# Fitting a minibinder to a bacterial cytochrome

How can a small protein grip a surface that mixes opposite charges, modest hydrophobic patches and glycine-rich backbone? Polar groups must give up water to meet it, so each needs a well-placed partner. This is the problem posed by a c-type cytochrome from Sphingobium.

Target sequence: MTRALLTASLLLFGAVGIGRAGLPPMGVLPAAITDPDLARSDYVENCGGCHGVQGSAAPAALPELRGRVGWFLCTPRTRAYLIRLPNVALSRIKDNQQLADMMNFVVFGLGGGSVPQGSAPFTAEEIAHERRFALSSASLTAERARHVETAIRQCHAPASLRQLFPSKAR

Starting binder, 72 residues: QGYSREEVFAIAREQLPPEHFDRLVERVKAALAAGRRSSRPRRVSPQMLSQLKRFRSPEDREELFFVMALRL

Predicted complex (target, then binder):
Amino acid sequence: MTRALLTASLLLFGAVGIGRAGLPPMGVLPAAITDPDLARSDYVENCGGCHGVQGSAAPAALPELRGRVGWFLCTPRTRAYLIRLPNVALSRIKDNQQLADMMNFVVFGLGGGSVPQGSAPFTAEEIAHERRFALSSASLTAERARHVETAIRQCHAPASLRQLFPSKAR
Amino acid sequence: QGYSREEVFAIAREQLPPEHFDRLVERVKAALAAGRRSSRPRRVSPQMLSQLKRFRSPEDREELFFVMALRL
Repeated sequence: MTRALLTASLLLFGAVGIGRAGLPPMGVLPAAITDPDLARSDYVENCGGCHGVQGSAAPAALPELRGRVGWFLCTPRTRAYLIRLPNVALSRIKDNQQLADMMNFVVFGLGGGSVPQGSAPFTAEEIAHERRFALSSASLTAERARHVETAIRQCHAPASLRQLFPSKAR
Repeated sequence: QGYSREEVFAIAREQLPPEHFDRLVERVKAALAAGRRSSRPRRVSPQMLSQLKRFRSPEDREELFFVMALRL
């Protein structure tokens, strides 16, 4: 007479939320971000039209940020590369703390599990320094390839990082 | 110069399937009730709104409208 107790437990598992298929989960945003909602909206306004509002499914052959961009936190040079991108360094965001907040949303939020353990957030001071050295648009493909290789070799990023920054000829 | 939250919702009603619009409104209400507001509110620019043409999925369009509504 012990079969009647097993049927009630199965009804508790019916409402598991399903995340979006194929998207790596968002990361935990660092406390250093002073205004997380502003940071996200600044990303959408300044970057999202090309990289996608969620850092993926870009309409063109552009780098997929979601679950990948965090690898670039792993060395001082790869960190500087992110800030020196013309769309970042030369953005209309003049307040360096506001720009740091946006970049921390990108690398920690969109980058998620690709952030090396113990990585420090960008600071307003780091942003102020590095944004003075914007890369030329002519050098971007070569610079990206170089920093992808640094992340793979020095930081043990997956080799698939090369394929997620594809050539333009697709 | 730019769009208000009410104007953003009017556009969203036209641009989203009804179930996505209803979810957007619920999400914005919940976020505002939780005290989520920009420290530097400003109207949504025509350039930000023009990004709708780059996003085809209702899910991505809902996210764009959510971000715009919280910017205000």

All structures here are computed, and so is every verdict on whether an edit helps, hurts or preserves binding. Edits are always to the binder, and each mutant is compared with the reference, the best design so far. The starting design has no reliable docked position.

## The binder's loops and their neighbours

Problem: What follows from methionine in place of Arg37, glutamate in place of Asp60 and glutamine in place of Arg71?

Solution: Predicted affinity is about unchanged, and the starting design stays. Neither version docks convincingly, so there are no contacts to interpret.

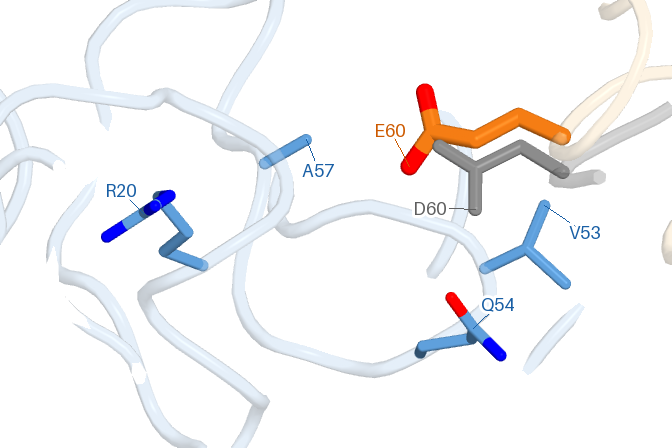
Glutamate in place of Asp60 with target Val53 and Gln54; close-ups show old side chains gray, new ones orange and target residues blue. These views use one predicted model apiece and draw its polar contacts as dashes; the discussion ignores those that don't recur across predictions.

Problem: What about proline in place of Ser38, tyrosine in place of Arg54 and tyrosine in place of Phe55?

Solution: This mutant is predicted to bind far more tightly and becomes the reference. Pro38, in a loop, rests against target Asp37 and Leu38, while Tyr54, in helix 3, meets target Pro59. Loop residue Tyr55 lies on target Gly52 and Val53 and hydrogen-bonds to the backbone of target Gly48 and Val53. Glycine leaves backbone accessible, which plausibly suits a flat ring with a hydroxyl, though the edits share the credit.

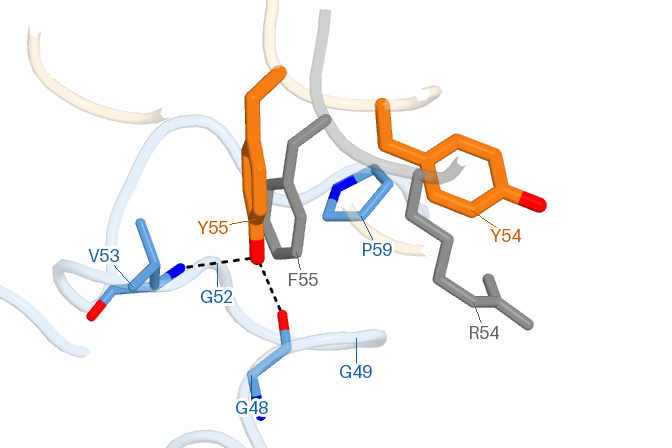
Tyrosines in place of Arg54 and Phe55, with target Gly48, Val53 and Pro59.

Problem: How do glutamate in place of Pro38, tyrosine in place of Arg40 and leucine in place of Tyr55 fare?

Solution: They are predicted to be very harmful, leaving no dependable pose. Binder Arg40 offers a salt bridge to target Asp95 and a hydrogen bond to target Gln98. Tyrosine lacks its charge, and leucine lacks Tyr55's hydroxyl.

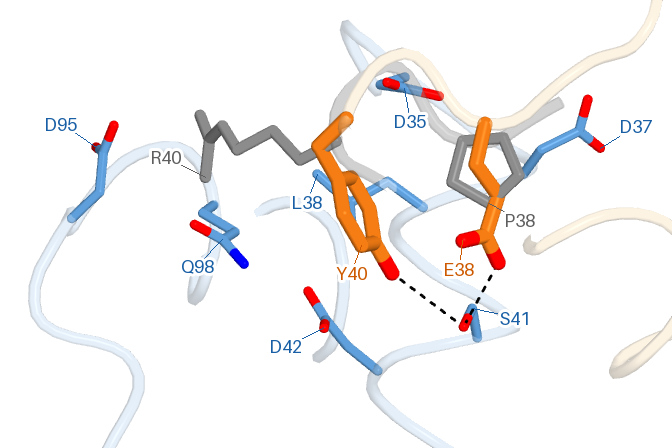
Glutamate in place of Pro38 and tyrosine in place of Arg40, with target Asp37 and Asp95.

## Helix 3 and its surroundings

Problem: What comes of leucine in place of Met48 and glutamate in place of Phe66?

Solution: Predicted affinity is higher, and both edits are kept. Binder position 48 shifts its packing from target Val44 to Glu45. In helix 4, Glu66 forms a salt bridge with target Arg40, where phenylalanine has no lasting contact. Binder Arg42 also reaches target Leu38, although binder Arg36 and Gln51 lose contacts.

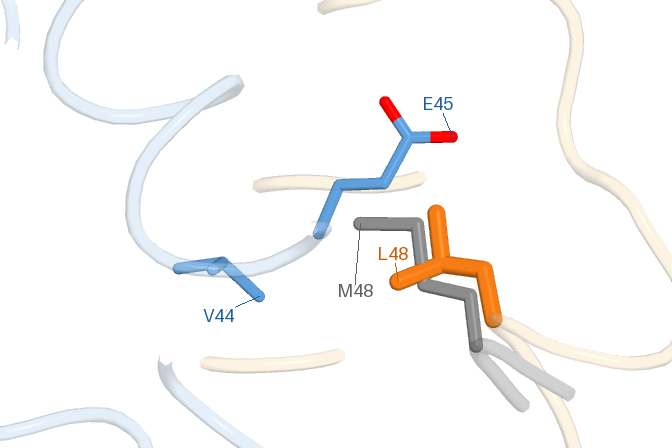
Leucine in place of Met48, with target Val44 and Glu45.

Problem: And aspartate in place of Gly35, phenylalanine in place of Tyr54 and serine in place of Tyr55?

Solution: The mutant is a poorer predicted binder and is dropped. None of the new residues holds steady contact. Serine has a hydroxyl but probably lacks the reach to replace Tyr55.

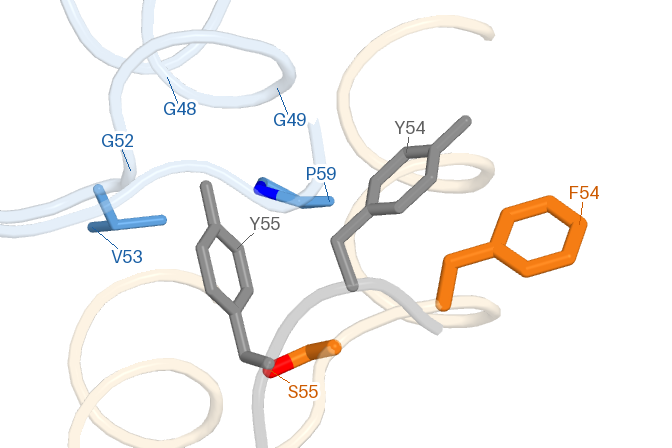
Phenylalanine in place of Tyr54 and serine in place of Tyr55, with target Gly48 and Pro59.

Problem: Does anything change with tyrosine in place of Phe21 and arginine in place of Tyr54?

Solution: The mutant is superior by the score and takes over as reference. The restored Arg54 lies against target Gly49 and hydrogen-bonds to its backbone, whereas tyrosine packs against target Pro59. That bond is the likelier explanation, since binder position 21, in helix 2, has no persistent target contact either way.

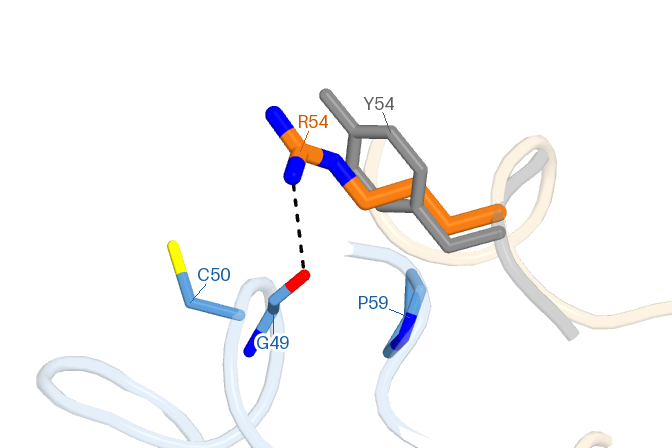
Arginine in place of Tyr54, with target Gly49 and Pro59.

## Helix 4 and the target's helical face

Problem: What happens with alanine in place of Leu48, isoleucine in place of Glu66 and glutamate in place of Arg71?

Solution: Predicted affinity is much lower, and docking becomes uncertain. Binder Arg71 hydrogen-bonds to target Ser41 and pairs with target Glu45, which glutamate would presumably repel. The edits also remove Glu66's charge and most of Leu48's packing surface.

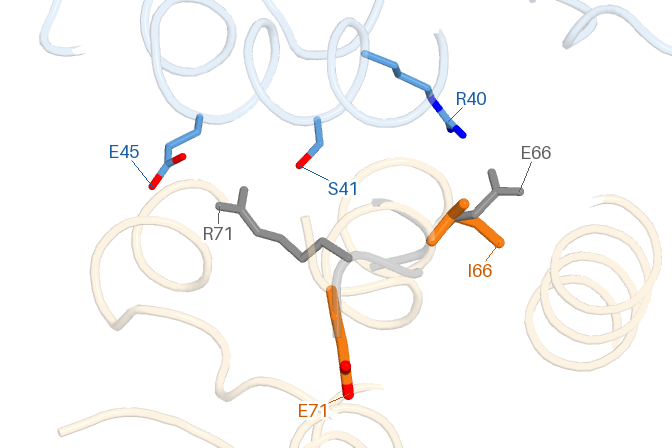
Isoleucine in place of Glu66 and glutamate in place of Arg71, overlaid on the reference pose with target Arg40 and Glu45.

Problem: What of phenylalanine in place of Tyr21, serine in place of Pro38 and aspartate in place of Glu63?

Solution: This mutant is predicted to bind far more weakly, with no trustworthy pose. Glu63 pairs with target Arg40 and packs against target Val53 and Gln54. Aspartate may fall short of them, while serine may loosen the loop that proline stiffens.

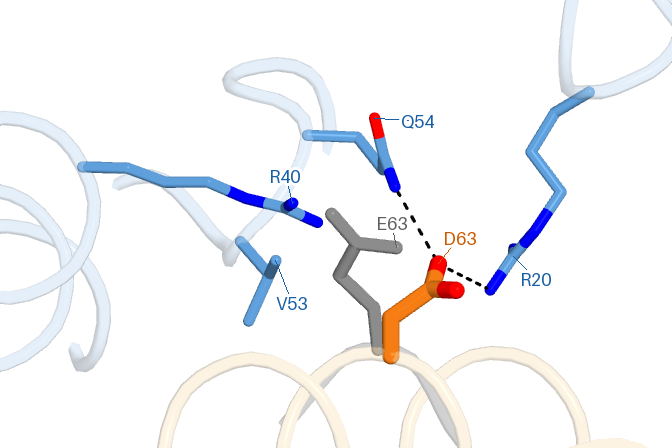
Aspartate in place of Glu63, with target Arg40, Val53 and Gln54.

Problem: How does the binder take asparagine in place of Arg37 and methionine in place of Glu63?

Solution: It is greatly inferior by the score and no longer docks reliably. Methionine cannot keep the salt bridge to target Arg40. Binder Arg37 bonds to target Asp37 through its backbone, so the contacts leave asparagine's part unexplained.

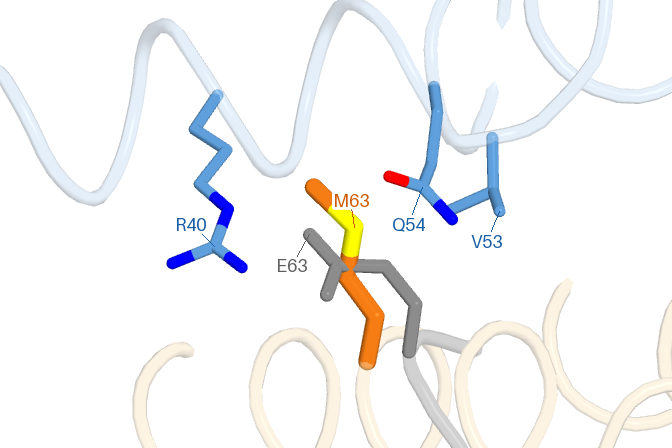
Methionine in place of Glu63, with target Arg40, Val53 and Gln54.

Problem: What do tyrosine in place of Glu66 and serine in place of Val67 do?

Solution: The pair is predicted to be very harmful, and the pose is uncertain. Val67 nestles among target Arg40, Ser41 and Val44, a spot that small, polar serine probably fills poorly. Tyrosine also forfeits Glu66's salt bridge.

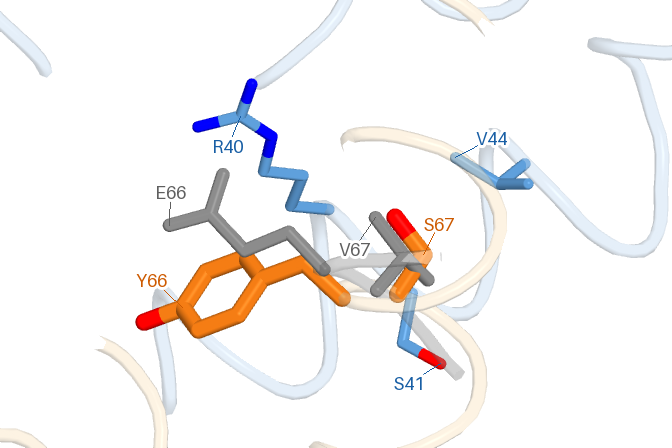
Tyrosine in place of Glu66 and serine in place of Val67, with target Arg40, Ser41 and Val44.

Problem: What about threonine in place of Gln51 and tryptophan in place of Val67?

Solution: Predicted affinity falls sharply, and no clear pose survives. Tryptophan may overfill valine's space. Threonine is probably too short to copy Gln51, which hydrogen-bonds to the backbone of target Val44 and touches target Gly49.

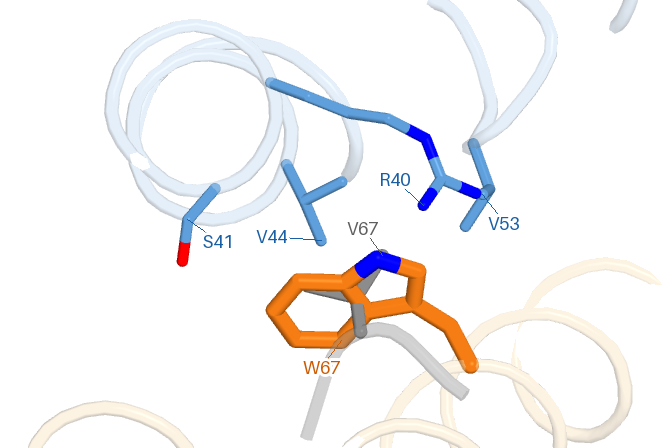
Tryptophan in place of Val67, with target Arg40, Ser41 and Val44.

Problem: What results from arginine in place of Glu63 and phenylalanine in place of Leu64?

Solution: This is a better predicted binder and becomes the reference. Phe64 packs against target Val44, which leucine only grazes. Arg63 keeps the packing on target Val53 and Gln54 but trades a salt bridge for a like charge beside target Arg40. The added hydrophobic contact is therefore the more plausible benefit.

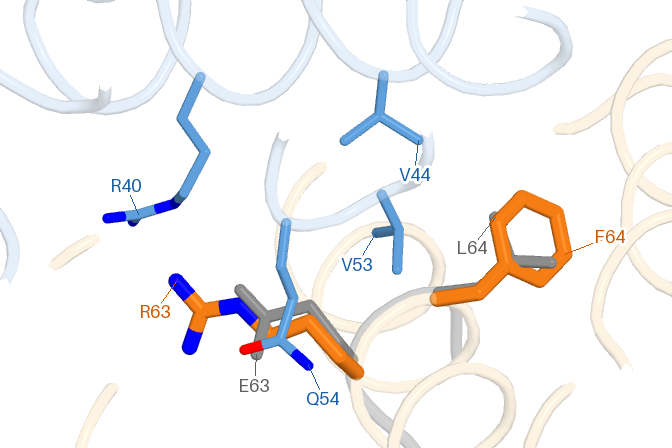
Arginine in place of Glu63 and phenylalanine in place of Leu64, with target Arg40 and Val44.

Problem: With Phe64 present, how do glutamate in place of Asp60 and glutamate in place of Arg63 compare?

Solution: They are predicted to be harmless but no help, so the reference stands. Glu63 regains its salt bridge to target Arg40, and Glu60 hydrogen-bonds to the backbone of target Val53 rather than to target Gln54. Position 63 apparently accepts either charge, which supports crediting Phe64 for the previous gain.

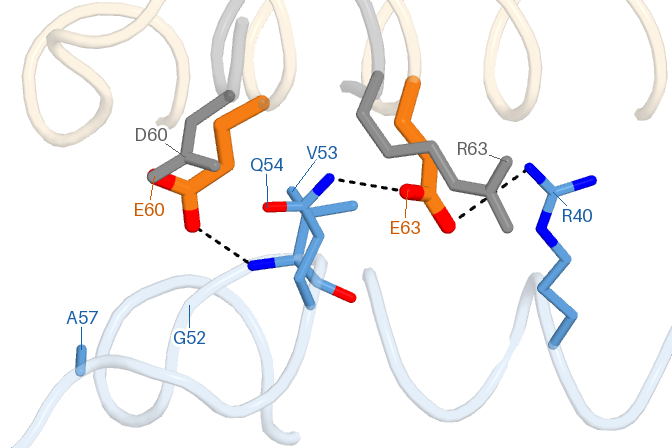
Glutamates in place of Asp60 and Arg63, with target Arg40, Val53 and Gln54.

## The loop facing target Asp37 and Leu38

Problem: What is the effect of histidine in place of Pro38 and tryptophan in place of Arg42?

Solution: The mutant is predicted to bind much more weakly. Both new rings merely brush the target, giving up the packing on target Leu38, and binder Arg37 and Ser39 lose their backbone hydrogen bonds. New contacts, including some with target Arg20, suggest a shifted pose that fails to compensate.

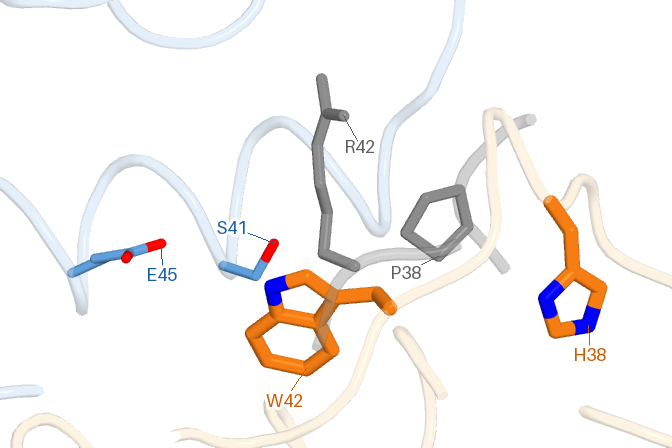
Histidine in place of Pro38 and tryptophan in place of Arg42, with the reference overlaid on the new pose beside target Ser41 and Glu45.

Problem: And alanine in place of Gly35 with lysine in place of Arg40?

Solution: Predicted affinity is far lower. Lysine keeps the charge but loses the hydrogen bond to target Gln98, perhaps for want of arginine's broad guanidinium group. Alanine may also strain a loop shape that glycine permits. Farther away, binder Gln51 and Arg54 lose contacts.

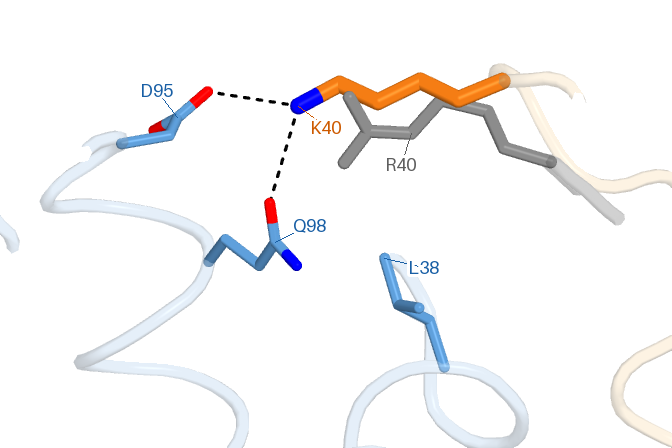
Lysine in place of Arg40, with target Asp95 and Gln98.

## The contacts around target Val44 and Gly49

Problem: How do leucine in place of Phe64 and tyrosine in place of Arg71 perform?

Solution: The mutant is far inferior by the score, without a credible pose. Earlier references dock with Leu64, so suspicion falls mainly on losing Arg71's salt bridge to target Glu45.

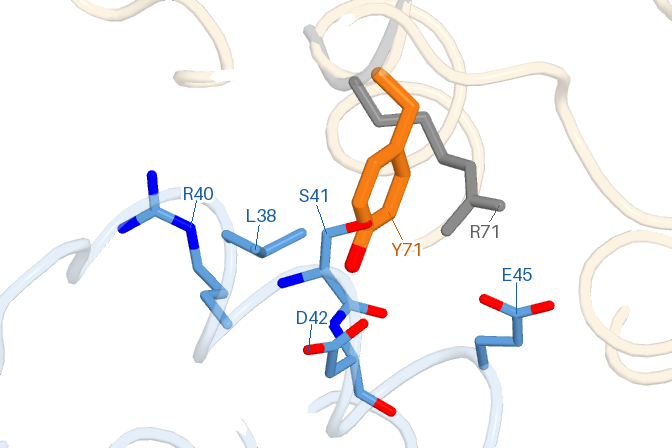
Tyrosine in place of Arg71, overlaid on the reference pose with target Ser41 and Glu45.

Problem: What follows from arginine in place of Leu48 and alanine in place of Val67?

Solution: They make a much poorer predicted binder, whose placement is uncertain. Arginine might seem to suit target Glu45, but it replaces a packing leucine, while alanine likely leaves a gap beside target Val44.

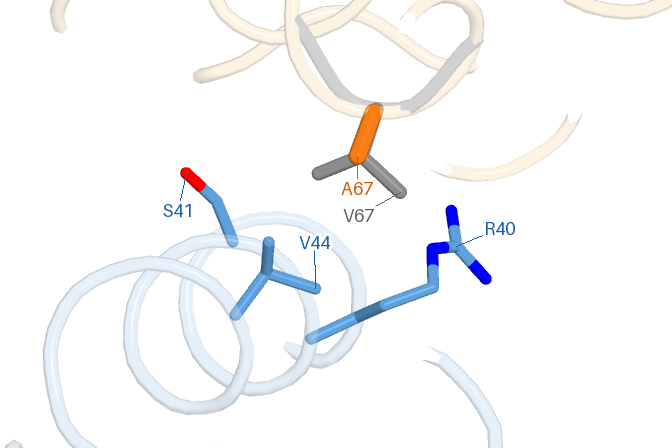
Alanine in place of Val67, overlaid on the reference pose with target Arg40, Ser41 and Val44.

Problem: What about glycine in place of Pro38, tyrosine in place of Arg54 and leucine in place of Tyr55?

Solution: These edits are predicted to be very harmful, and reliable docking is lost. Arg54's and Tyr55's hydrogen bonds to target backbone go together, and glycine probably slackens the loop. Earlier references dock with Tyr54, pointing toward the other edits.

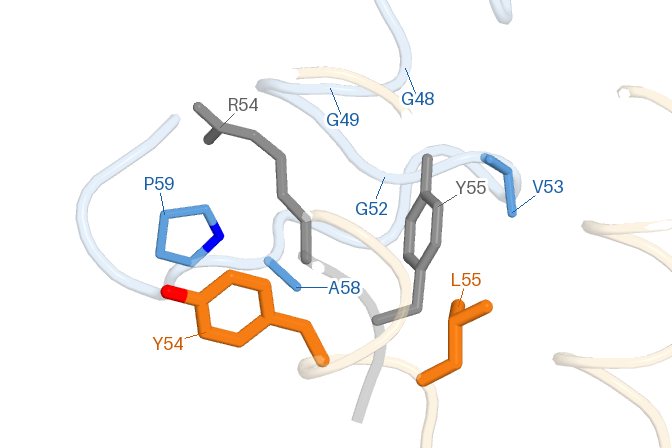
Tyrosine in place of Arg54 and leucine in place of Tyr55, with target Gly48, Gly49 and Pro59.

## What the target asks of a binder

The best design carries Tyr21, Pro38, Leu48, Tyr55, Arg63, Phe64 and Glu66, with Arg54 restored. It has a confidently modelled interface and is predicted to bind far more tightly than the start.

Final sequence: QGYSREEVFAIAREQLPPEHYDRLVERVKAALAAGRRPSRPRRVSPQLLSQLKRYRSPEDRERFFEVMALRL

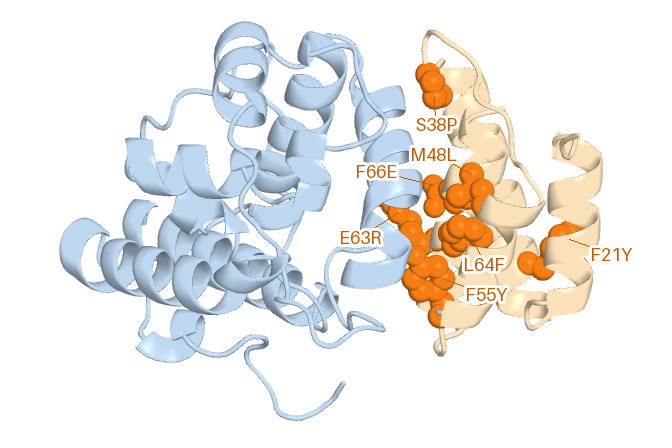
The final complex, target pale blue and binder pale orange, with side chains that differ from the start as orange spheres.

Because edits come in groups, individual preferences remain inferences. The predictions favor a binder loop with rigid Pro38 against target Asp37 and Leu38, and Arg40 reaching target Gln98. They favor long hydrogen-bond donors at binder Gln51, Arg54 and Tyr55, which meet the backbone of target Val44, Gly49 and Gly48, respectively.

Along the target's helix, they favor well-sized hydrophobic side chains at binder Leu48, Phe64 and Val67, with Arg71 facing target Glu45. Binder position 63 accepts glutamate or arginine, and Glu66's salt bridge does not persist in the final model.

The predictions weigh against replacing Pro38 or Tyr55, shrinking or enlarging Val67, removing Arg71's positive charge, or assuming that lysine can stand in for the binder's Arg40.